Mutating a nanobody against a Marinifilum helix-turn-helix protein

The target is a helix-turn-helix domain-containing protein from Marinifilum.

Target sequence: MIIIFIVTKATLGRDLGDHFIASYITLIIYLASIKVVNDSLFFKKSNTAKVPEKYSKSSLNESQKDKILDQLNQMMQNEEYFTNNMASLPNLSKKIGCVSHHVSQVINERLEKSFFEWMAELRVEKAKELLSQNENQNITIEELAERVGYNSKSSFNKAFKKHTSQTPTQFKNSL

Starting nanobody, numbered sequentially along the chain: DVQLVESGGGLVQPGGSLRLSCAASESSFRFFSMAWYRQGPGEQRELVAVIFSSGKAKYADSVKGRFTISRDNAKNMVYLLMSNLRPEDTAVYYCNRYDSDPWGQGTQVTVSS

Predicted complex (target, then binder):
């Protein structure tokens, strides 16, 4: 009771004069900020006019990006392409009939990750499922790494810890 | 990070049913194992159910035969259908990626007469 009263009084003791001065200064800073933002928006508008928005929209980028993303998702879902230890951006791009630059662009823009980060994420998710199945109680970490597409236990352990904050052994023991 | 929003909690009588929903904003949602957790008063969070990207599900022994986890990858949704609810099912329920810390505030389920 008394402690709450003391804290409340300390925080609410600000006088009215300080509020008027702070409000006036805040308004001046705000008006100055609006002027700076308006000038900044003018420069920004001029820069964006170099690459007309119409050309960007009229390219096949957005419609083609959606198509490429769908092809990528089908390849990962239906073929589990990520389990291929020879998986590469050029190889995947050839399989879906696209140039590697476009495939990389779609992954970066729509998934907000690199090809390698995406493969690692998918491989780790599959490893978590495999480790959780009764059929795989005796699987070695080396066998697990190979099954999800890693060429080495070291690379697998690093990716698994990055994505789960645990080693594969720690994850298996926590089940 | 992935934004996960749980909903569908409420007050129900013993023996009742409730469906929890989880909306995810992740564009790669279909490839993640998704899970429901719960935390009762003064208890540790416990796994309730997991649904893998394959569509296979695994359940805690305490809820087997009563709860069903499902997913709709087209809508980025995970569901938990809870049937034959008991007072011991009272908890805050969390949706998250399997073996990750819960996100958001969860949804309260209270089973009492």

Nothing here is measured in a lab: every structure is predicted, and every outcome is judged from the computed interface.

1. Problem: In the binder's CDR1 loop, F32 rests against E121 and E125 on a target helix. What does F32S do to the starting design? Solution: The modelled interaction gets much weaker, and the binder can no longer be placed with confidence. Although glutamates are charged, their carbon stems offer a nonpolar surface, which serine is probably too small and polar to cover.

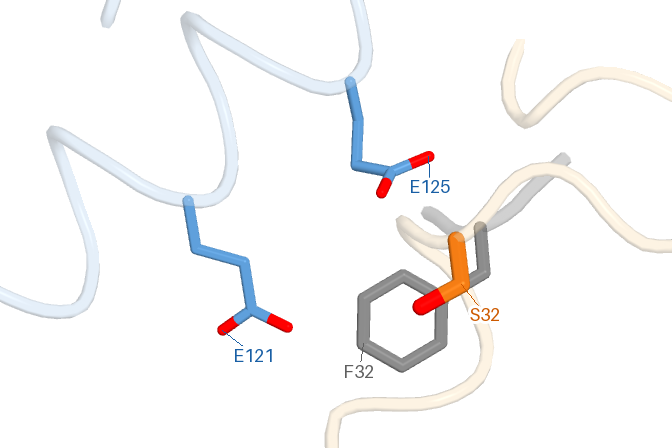
F32S beside target E121 and E125, with the old side chain in gray, the new one in orange and target residues in blue. Throughout, dashed lines are the polar contacts of just the one model drawn; the description keeps to bonds found in a majority of the models.

2. Problem: Binder S28, also in CDR1, only grazes target L111, K113 and W118. Does removing its side chain with S28G matter? Solution: Predicted binding is about the same, so the starting design remains the current lead. Glycine keeps a faint contact with L111, and the serine side chain seems to contribute little in this setting.

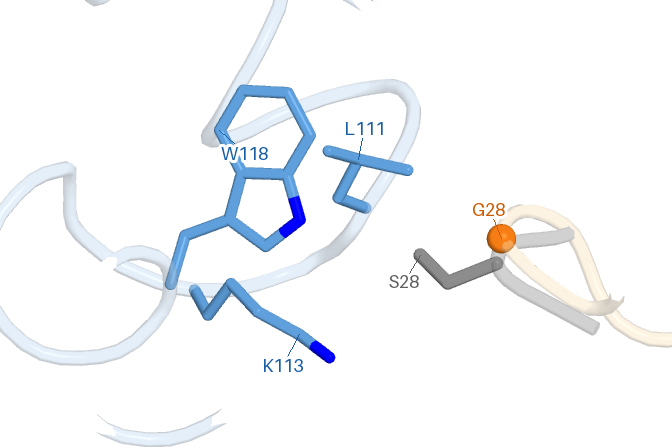
S28G with target L111, K113 and W118.

3. Problem: The ring of F52, in the binder's CDR2, lies against target E129 and S132. How does F52I fare? Solution: This variant is predicted to bind far more weakly, with no reliable binding arrangement. Isoleucine is also hydrophobic, so the site may depend on the reach or flat face of the ring.

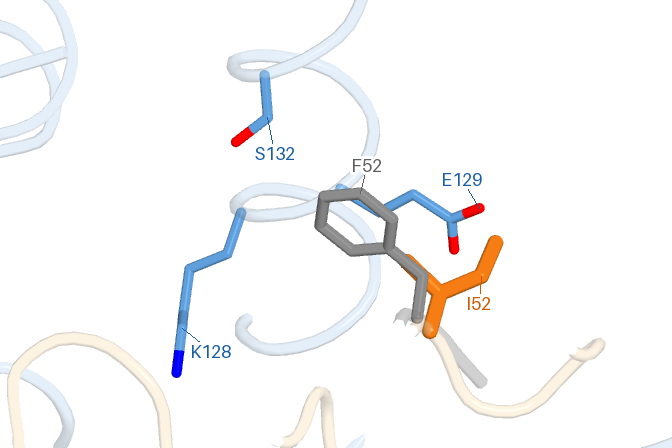
F52I overlaid on the earlier pose, with target K128, E129 and S132.

4. Problem: The backbone of binder S33 hydrogen-bonds to target E125, while D99 in CDR3 hydrogen-bonds to target Q166 and leans on F171. What follows from S33P+D99I? Solution: The pair underperforms badly in silico and yields no trustworthy pose. Proline lacks a backbone NH and could break the bond to E125, but neither mutation is tested alone.

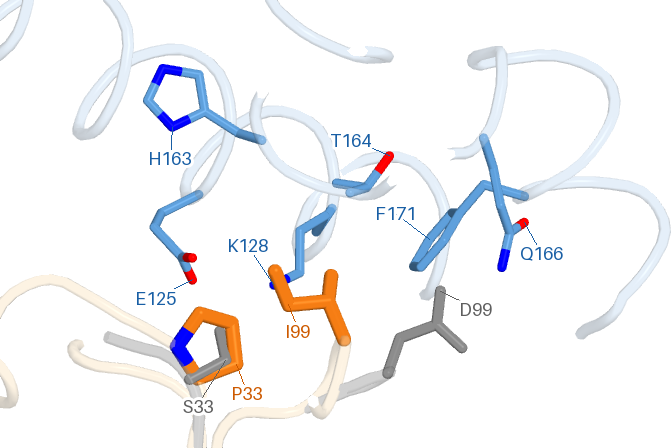
S33P+D99I overlaid on the earlier pose, with target residues including E125, Q166 and F171.

5. Problem: Binder S53 in CDR2 makes only glancing contact with target E129. What is the effect of S53H? Solution: It is predicted to impair binding. Histidine brushes target E80, F82, K126 and E129, and binder S33 gains a hydrogen bond to E125. These contacts do not explain the decline.

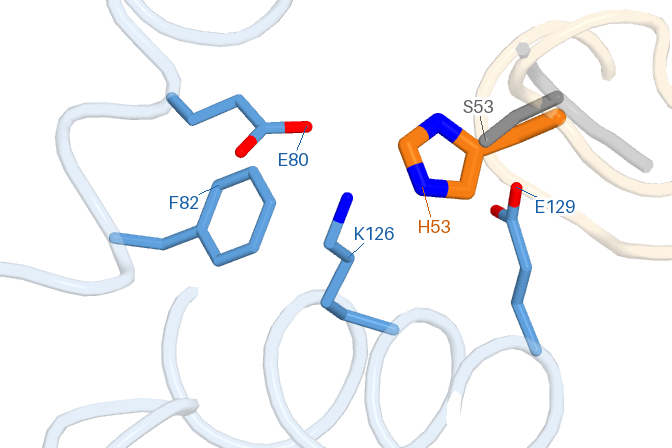
S53H among target E80, F82, K126 and E129.

6. Problem: S28L puts a larger, hydrophobic side chain where the binder's serine skims target L111, K113 and W118. How does the interface respond? Solution: The modelled interaction gets weaker. The binder shifts, and leucine settles against target N73, M76, Q77, W118 and L122. Binder F31 loses N73 and L122 while gaining target F82, and binder R30 moves its hydrogen bond to the backbone of Q77. Leucine appears to compete for a patch that F31 already covers.

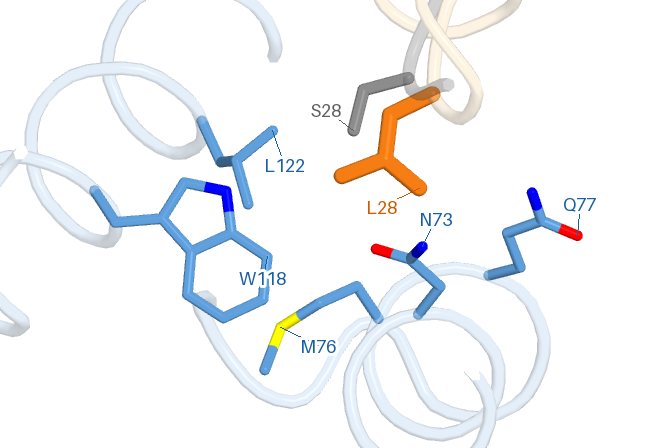
S28L with target N73, M76, Q77, W118 and L122, the old binder overlaid on the new pose.

7. Problem: Binder F52 covers target E129 and S132, and nearby S54 hydrogen-bonds to E129. What does F52I+S54R do? Solution: It is predicted to impair binding severely, leaving no dependable pose. Arginine could in principle pair with a glutamate, but it does not rescue F52I, which is very damaging alone. Its own effect remains unknown.

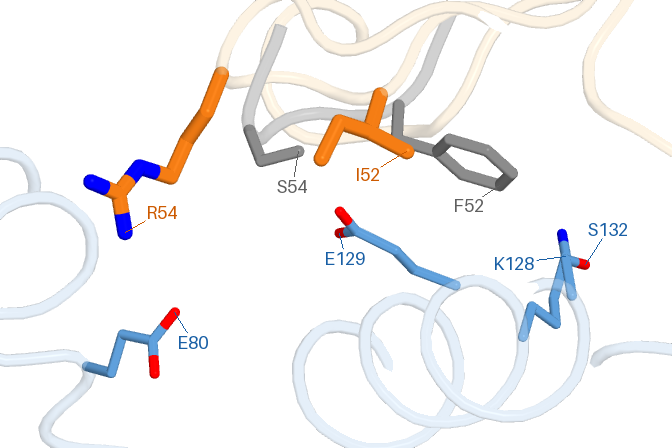
F52I+S54R overlaid on the earlier pose, with target E80, K128, E129 and S132.

8. Problem: Binder D99 hydrogen-bonds to target Q166 and sits against F171. What happens when D99A removes its carboxylate? Solution: The variant is predicted to bind more tightly and becomes the current lead. Alanine gives up the hydrogen bond but stays against F171, while binder R97 comes near the similarly positive target K128. A methyl group may suit the aromatic neighbour better than a charge that is costly to shield from water.

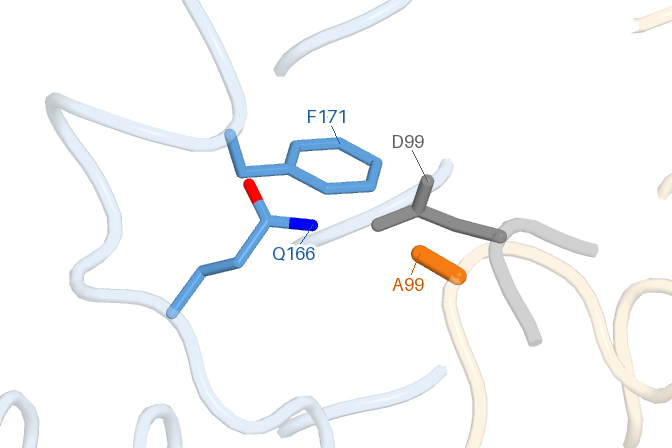
D99A beside target Q166 and F171.

9. Problem: In the current lead, R97 forms salt bridges with target E121 and E125 and lies near K128, while binder A99 touches target F171. How does R97G+A99S compare? Solution: It underperforms in silico. The glycine backbone hydrogen-bonds to K128, and serine merely grazes target H163. Losing the salt bridges, losing the F171 contact or loosening CDR3 could each contribute.

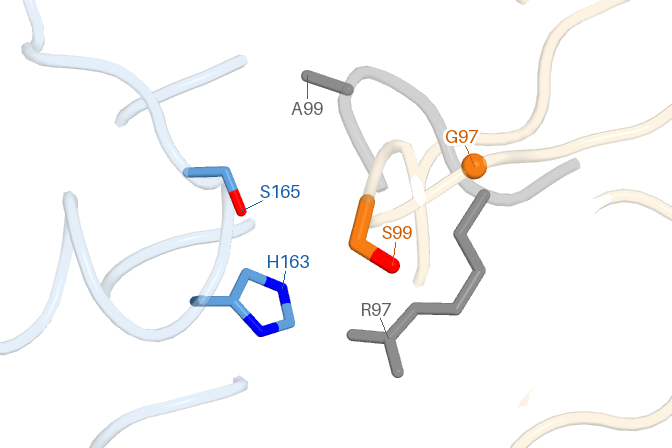
R97G+A99S with target H163 and S165, the old binder overlaid on the new pose.

10. Problem: Binder S53 still scarcely reaches target E129. What does the large aromatic side chain of S53Y bring? Solution: The modelled interaction is essentially unchanged, and the mutation is not kept. Tyrosine hydrogen-bonds to target E80 and lies against E125 and K126, so added contacts need not mean a gain. Its tolerance also suggests that size alone is not the trouble with histidine here.

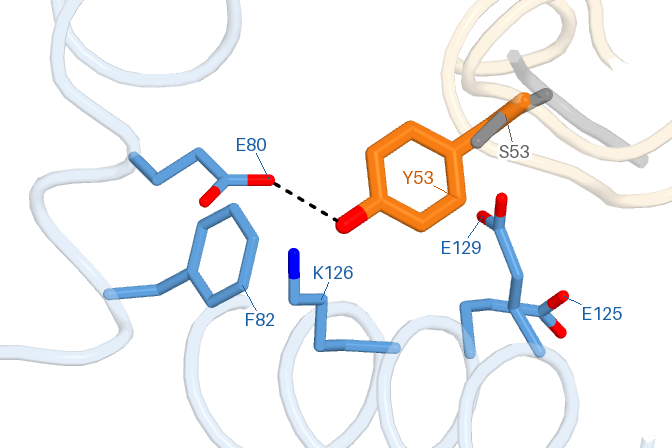
S53Y among target E80, F82, E125, K126 and E129.

11. Problem: D101, in the binder's CDR3, lightly touches S165 in a target loop. Does lengthening it with D101E change anything? Solution: The variant performs about as well in silico, and the current lead stands. Glutamate keeps both the charge and the marginal contact with S165, which probably explains the similar result.

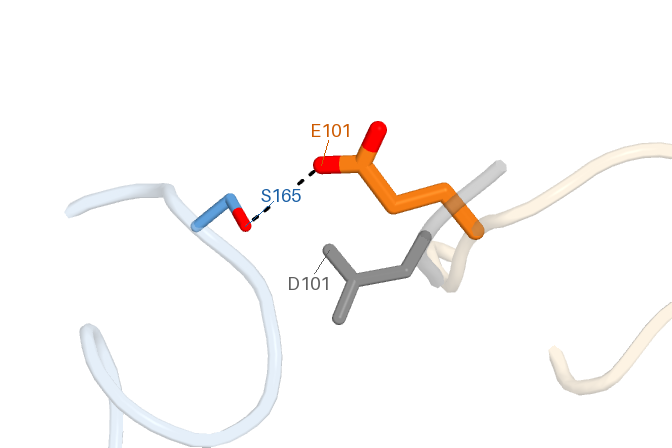
D101E beside target S165.

12. Problem: In the current lead, R30 just brushes target Q77, and binder A99 rests on target F171. What comes of R30G+A99D? Solution: The pair is predicted to bind far more weakly, and its placement becomes uncertain. Restoring aspartate undoes an earlier gain, and glycine may also make CDR1 too flexible, though its share is not isolated.

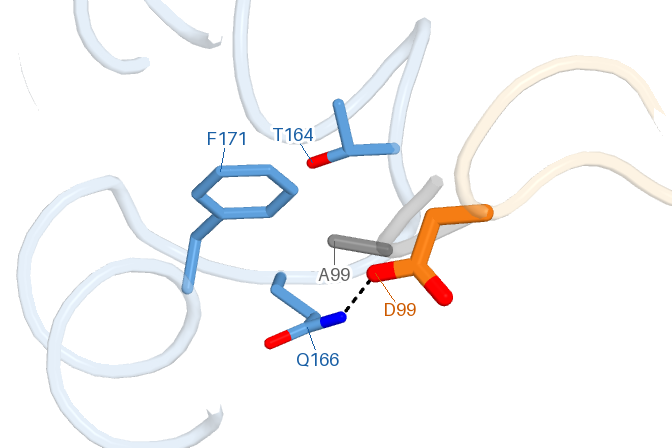
The A99D mutation with target T164, Q166 and F171.

13. Problem: Binder F32 lies against target E121 and E125, and binder S54 hydrogen-bonds to target E129. How does F32Y+S54N fare? Solution: The modelled interaction gets much weaker. Yet tyrosine stays on E125 and hydrogen-bonds to target K113 and E121, while asparagine and binder S53 both bond to E129. The contacts do not account for the loss. Burying extra polar groups may be costly, but either mutation could be responsible.

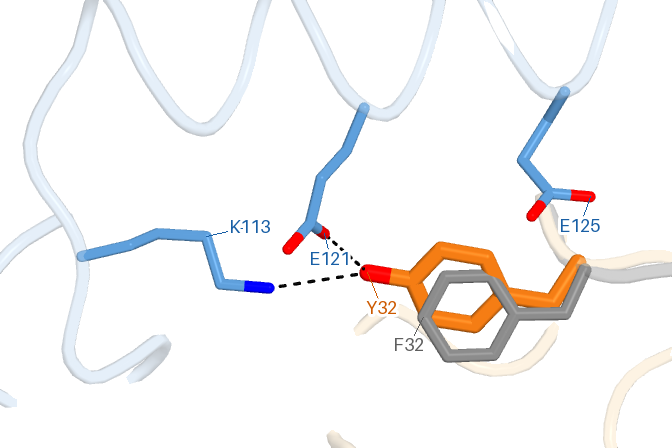
The F32Y mutation with target K113, E121 and E125.

14. Problem: F32N replaces the binder's ring over target E121 and E125 with an amide that can donate hydrogen bonds. What is the result? Solution: The variant underperforms by a wide margin in silico, and no credible pose emerges. Together with F32S, this suggests that a small polar residue cannot replace nonpolar packing here, despite the acidic neighbours.

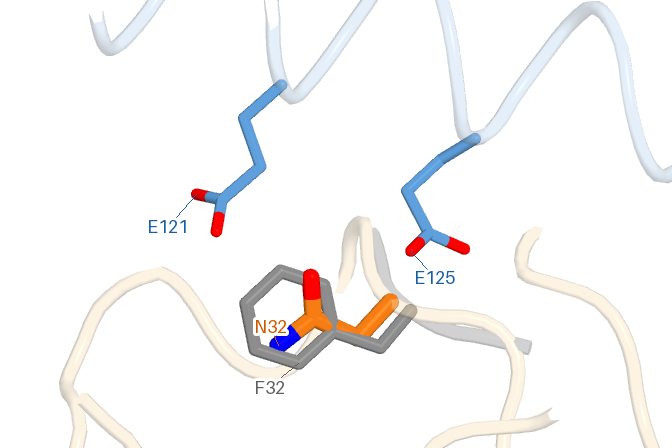
F32N beside target E121 and E125.

15. Problem: F52K puts a positive charge where the binder's ring meets target E129 and S132. How does that exchange turn out? Solution: It is predicted to impair binding greatly, with no well-defined complex. Since both isoleucine and lysine fall short, the ring's shape probably matters more than simple hydrophobicity or charge pairing.

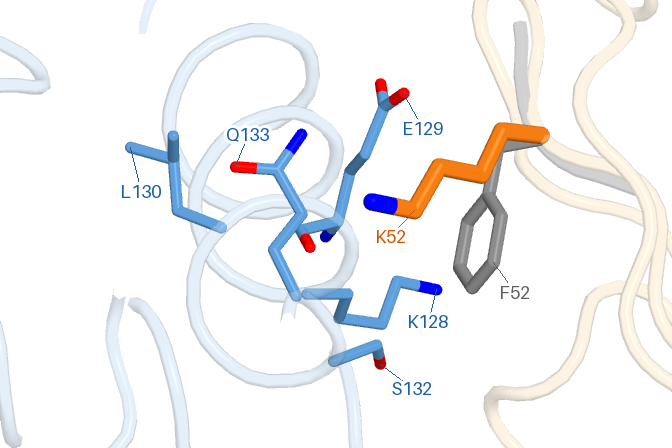
F52K overlaid on the earlier pose, with target K128, E129, L130, S132 and Q133.

16. Problem: Binder K56 in CDR2 has no lasting target contact, while Y98 in CDR3 leans on target F171 and hydrogen-bonds through its backbone to K128. What does K56N+Y98L do? Solution: It outperforms the current lead in silico and takes its place. Leucine keeps both contacts and adds target L175, and asparagine grazes target E129. Leucine may fit this hydrophobic patch better, but the credit cannot be divided between the mutations.

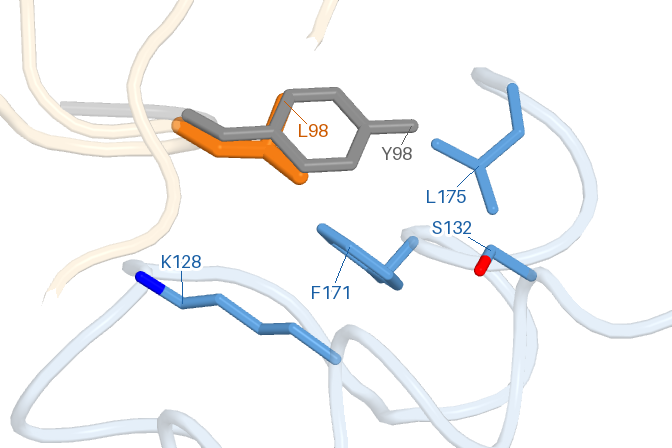
The Y98L mutation with target K128, S132, F171 and L175.

17. Problem: Binder F32 still covers target E121 and E125. What happens with the smaller, aliphatic side chain of F32L? Solution: It is predicted to improve binding and is carried forward. Leucine stays against E125, and binder S27 now nestles against target L111 and hydrogen-bonds to its backbone. The gain comes even though binder R97 loses both salt bridges, A99 leaves target F171, and binder E26 nears the like-charged E121. A compact nonpolar residue may preserve the essential packing while letting CDR1 settle closer.

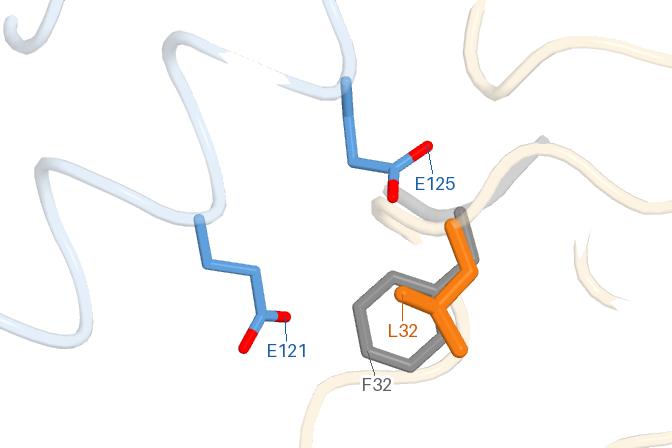
F32L beside target E121 and E125.

18. Problem: Binder S54 hydrogen-bonds to target E129. What is the effect of S54G? Solution: The variant is predicted to bind much more weakly and is set aside. Glycine makes no stable contact, and the binder moves. Its S33 and S53 bond to E129 and its F52 reaches target Q133, but S27 loses its hold on target L111 and S28 its hydrogen bond to target K113. The serine probably helps fix an orientation on which CDR1 also depends.

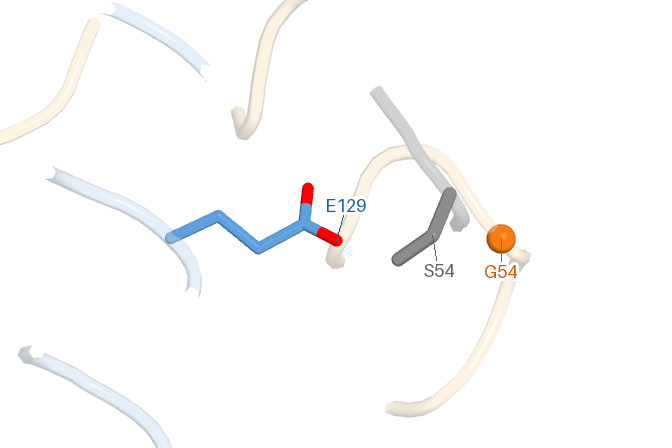
S54G beside target E129.

The best design overall is variant 17, which carries F32L+K56N+Y98L+D99A and is predicted to bind far more tightly than the starting nanobody, with a confidently modelled interface.

Final sequence: DVQLVESGGGLVQPGGSLRLSCAASESSFRFLSMAWYRQGPGEQRELVAVIFSSGNAKYADSVKGRFTISRDNAKNMVYLLMSNLRPEDTAVYYCNRLASDPWGQGTQVTVSS

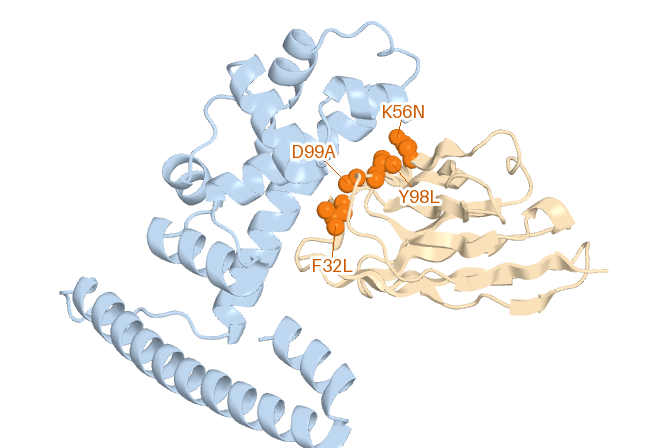
The whole final complex, with the target in pale blue, the binder in pale orange and side chains that differ from the start as orange spheres.

Against this target, the predictions favor nonpolar side chains laid along an acidic helix, with hydrogen bonds around them. In the binder's CDR1, F31 covers target N73, M76, Q77 and L122, and position 32 does best with leucine against target E125. Binder S27, S28 and S33 supply the surrounding hydrogen bonds. In CDR2, the favored residues are phenylalanine at 52, over target E129 and S132, and serine at 54, bonded to E129. In CDR3, alanine is preferred to aspartate at 99, and leucine at 98 does well against target F171, though it is tested only together with N56.

The predictions argue against small polar residues at binder position 32, isoleucine or lysine at 52, histidine at 53, glycine at 54, and a leucine at 28 that intrudes on the F31 patch. Proline at 33 and glycine at 30 or 97 are suspect, but appear only in paired mutations. Extra hydrogen bonds or opposite charges alone are a poor guide to predicted binding here, and the fit of the nonpolar side chains appears to matter more.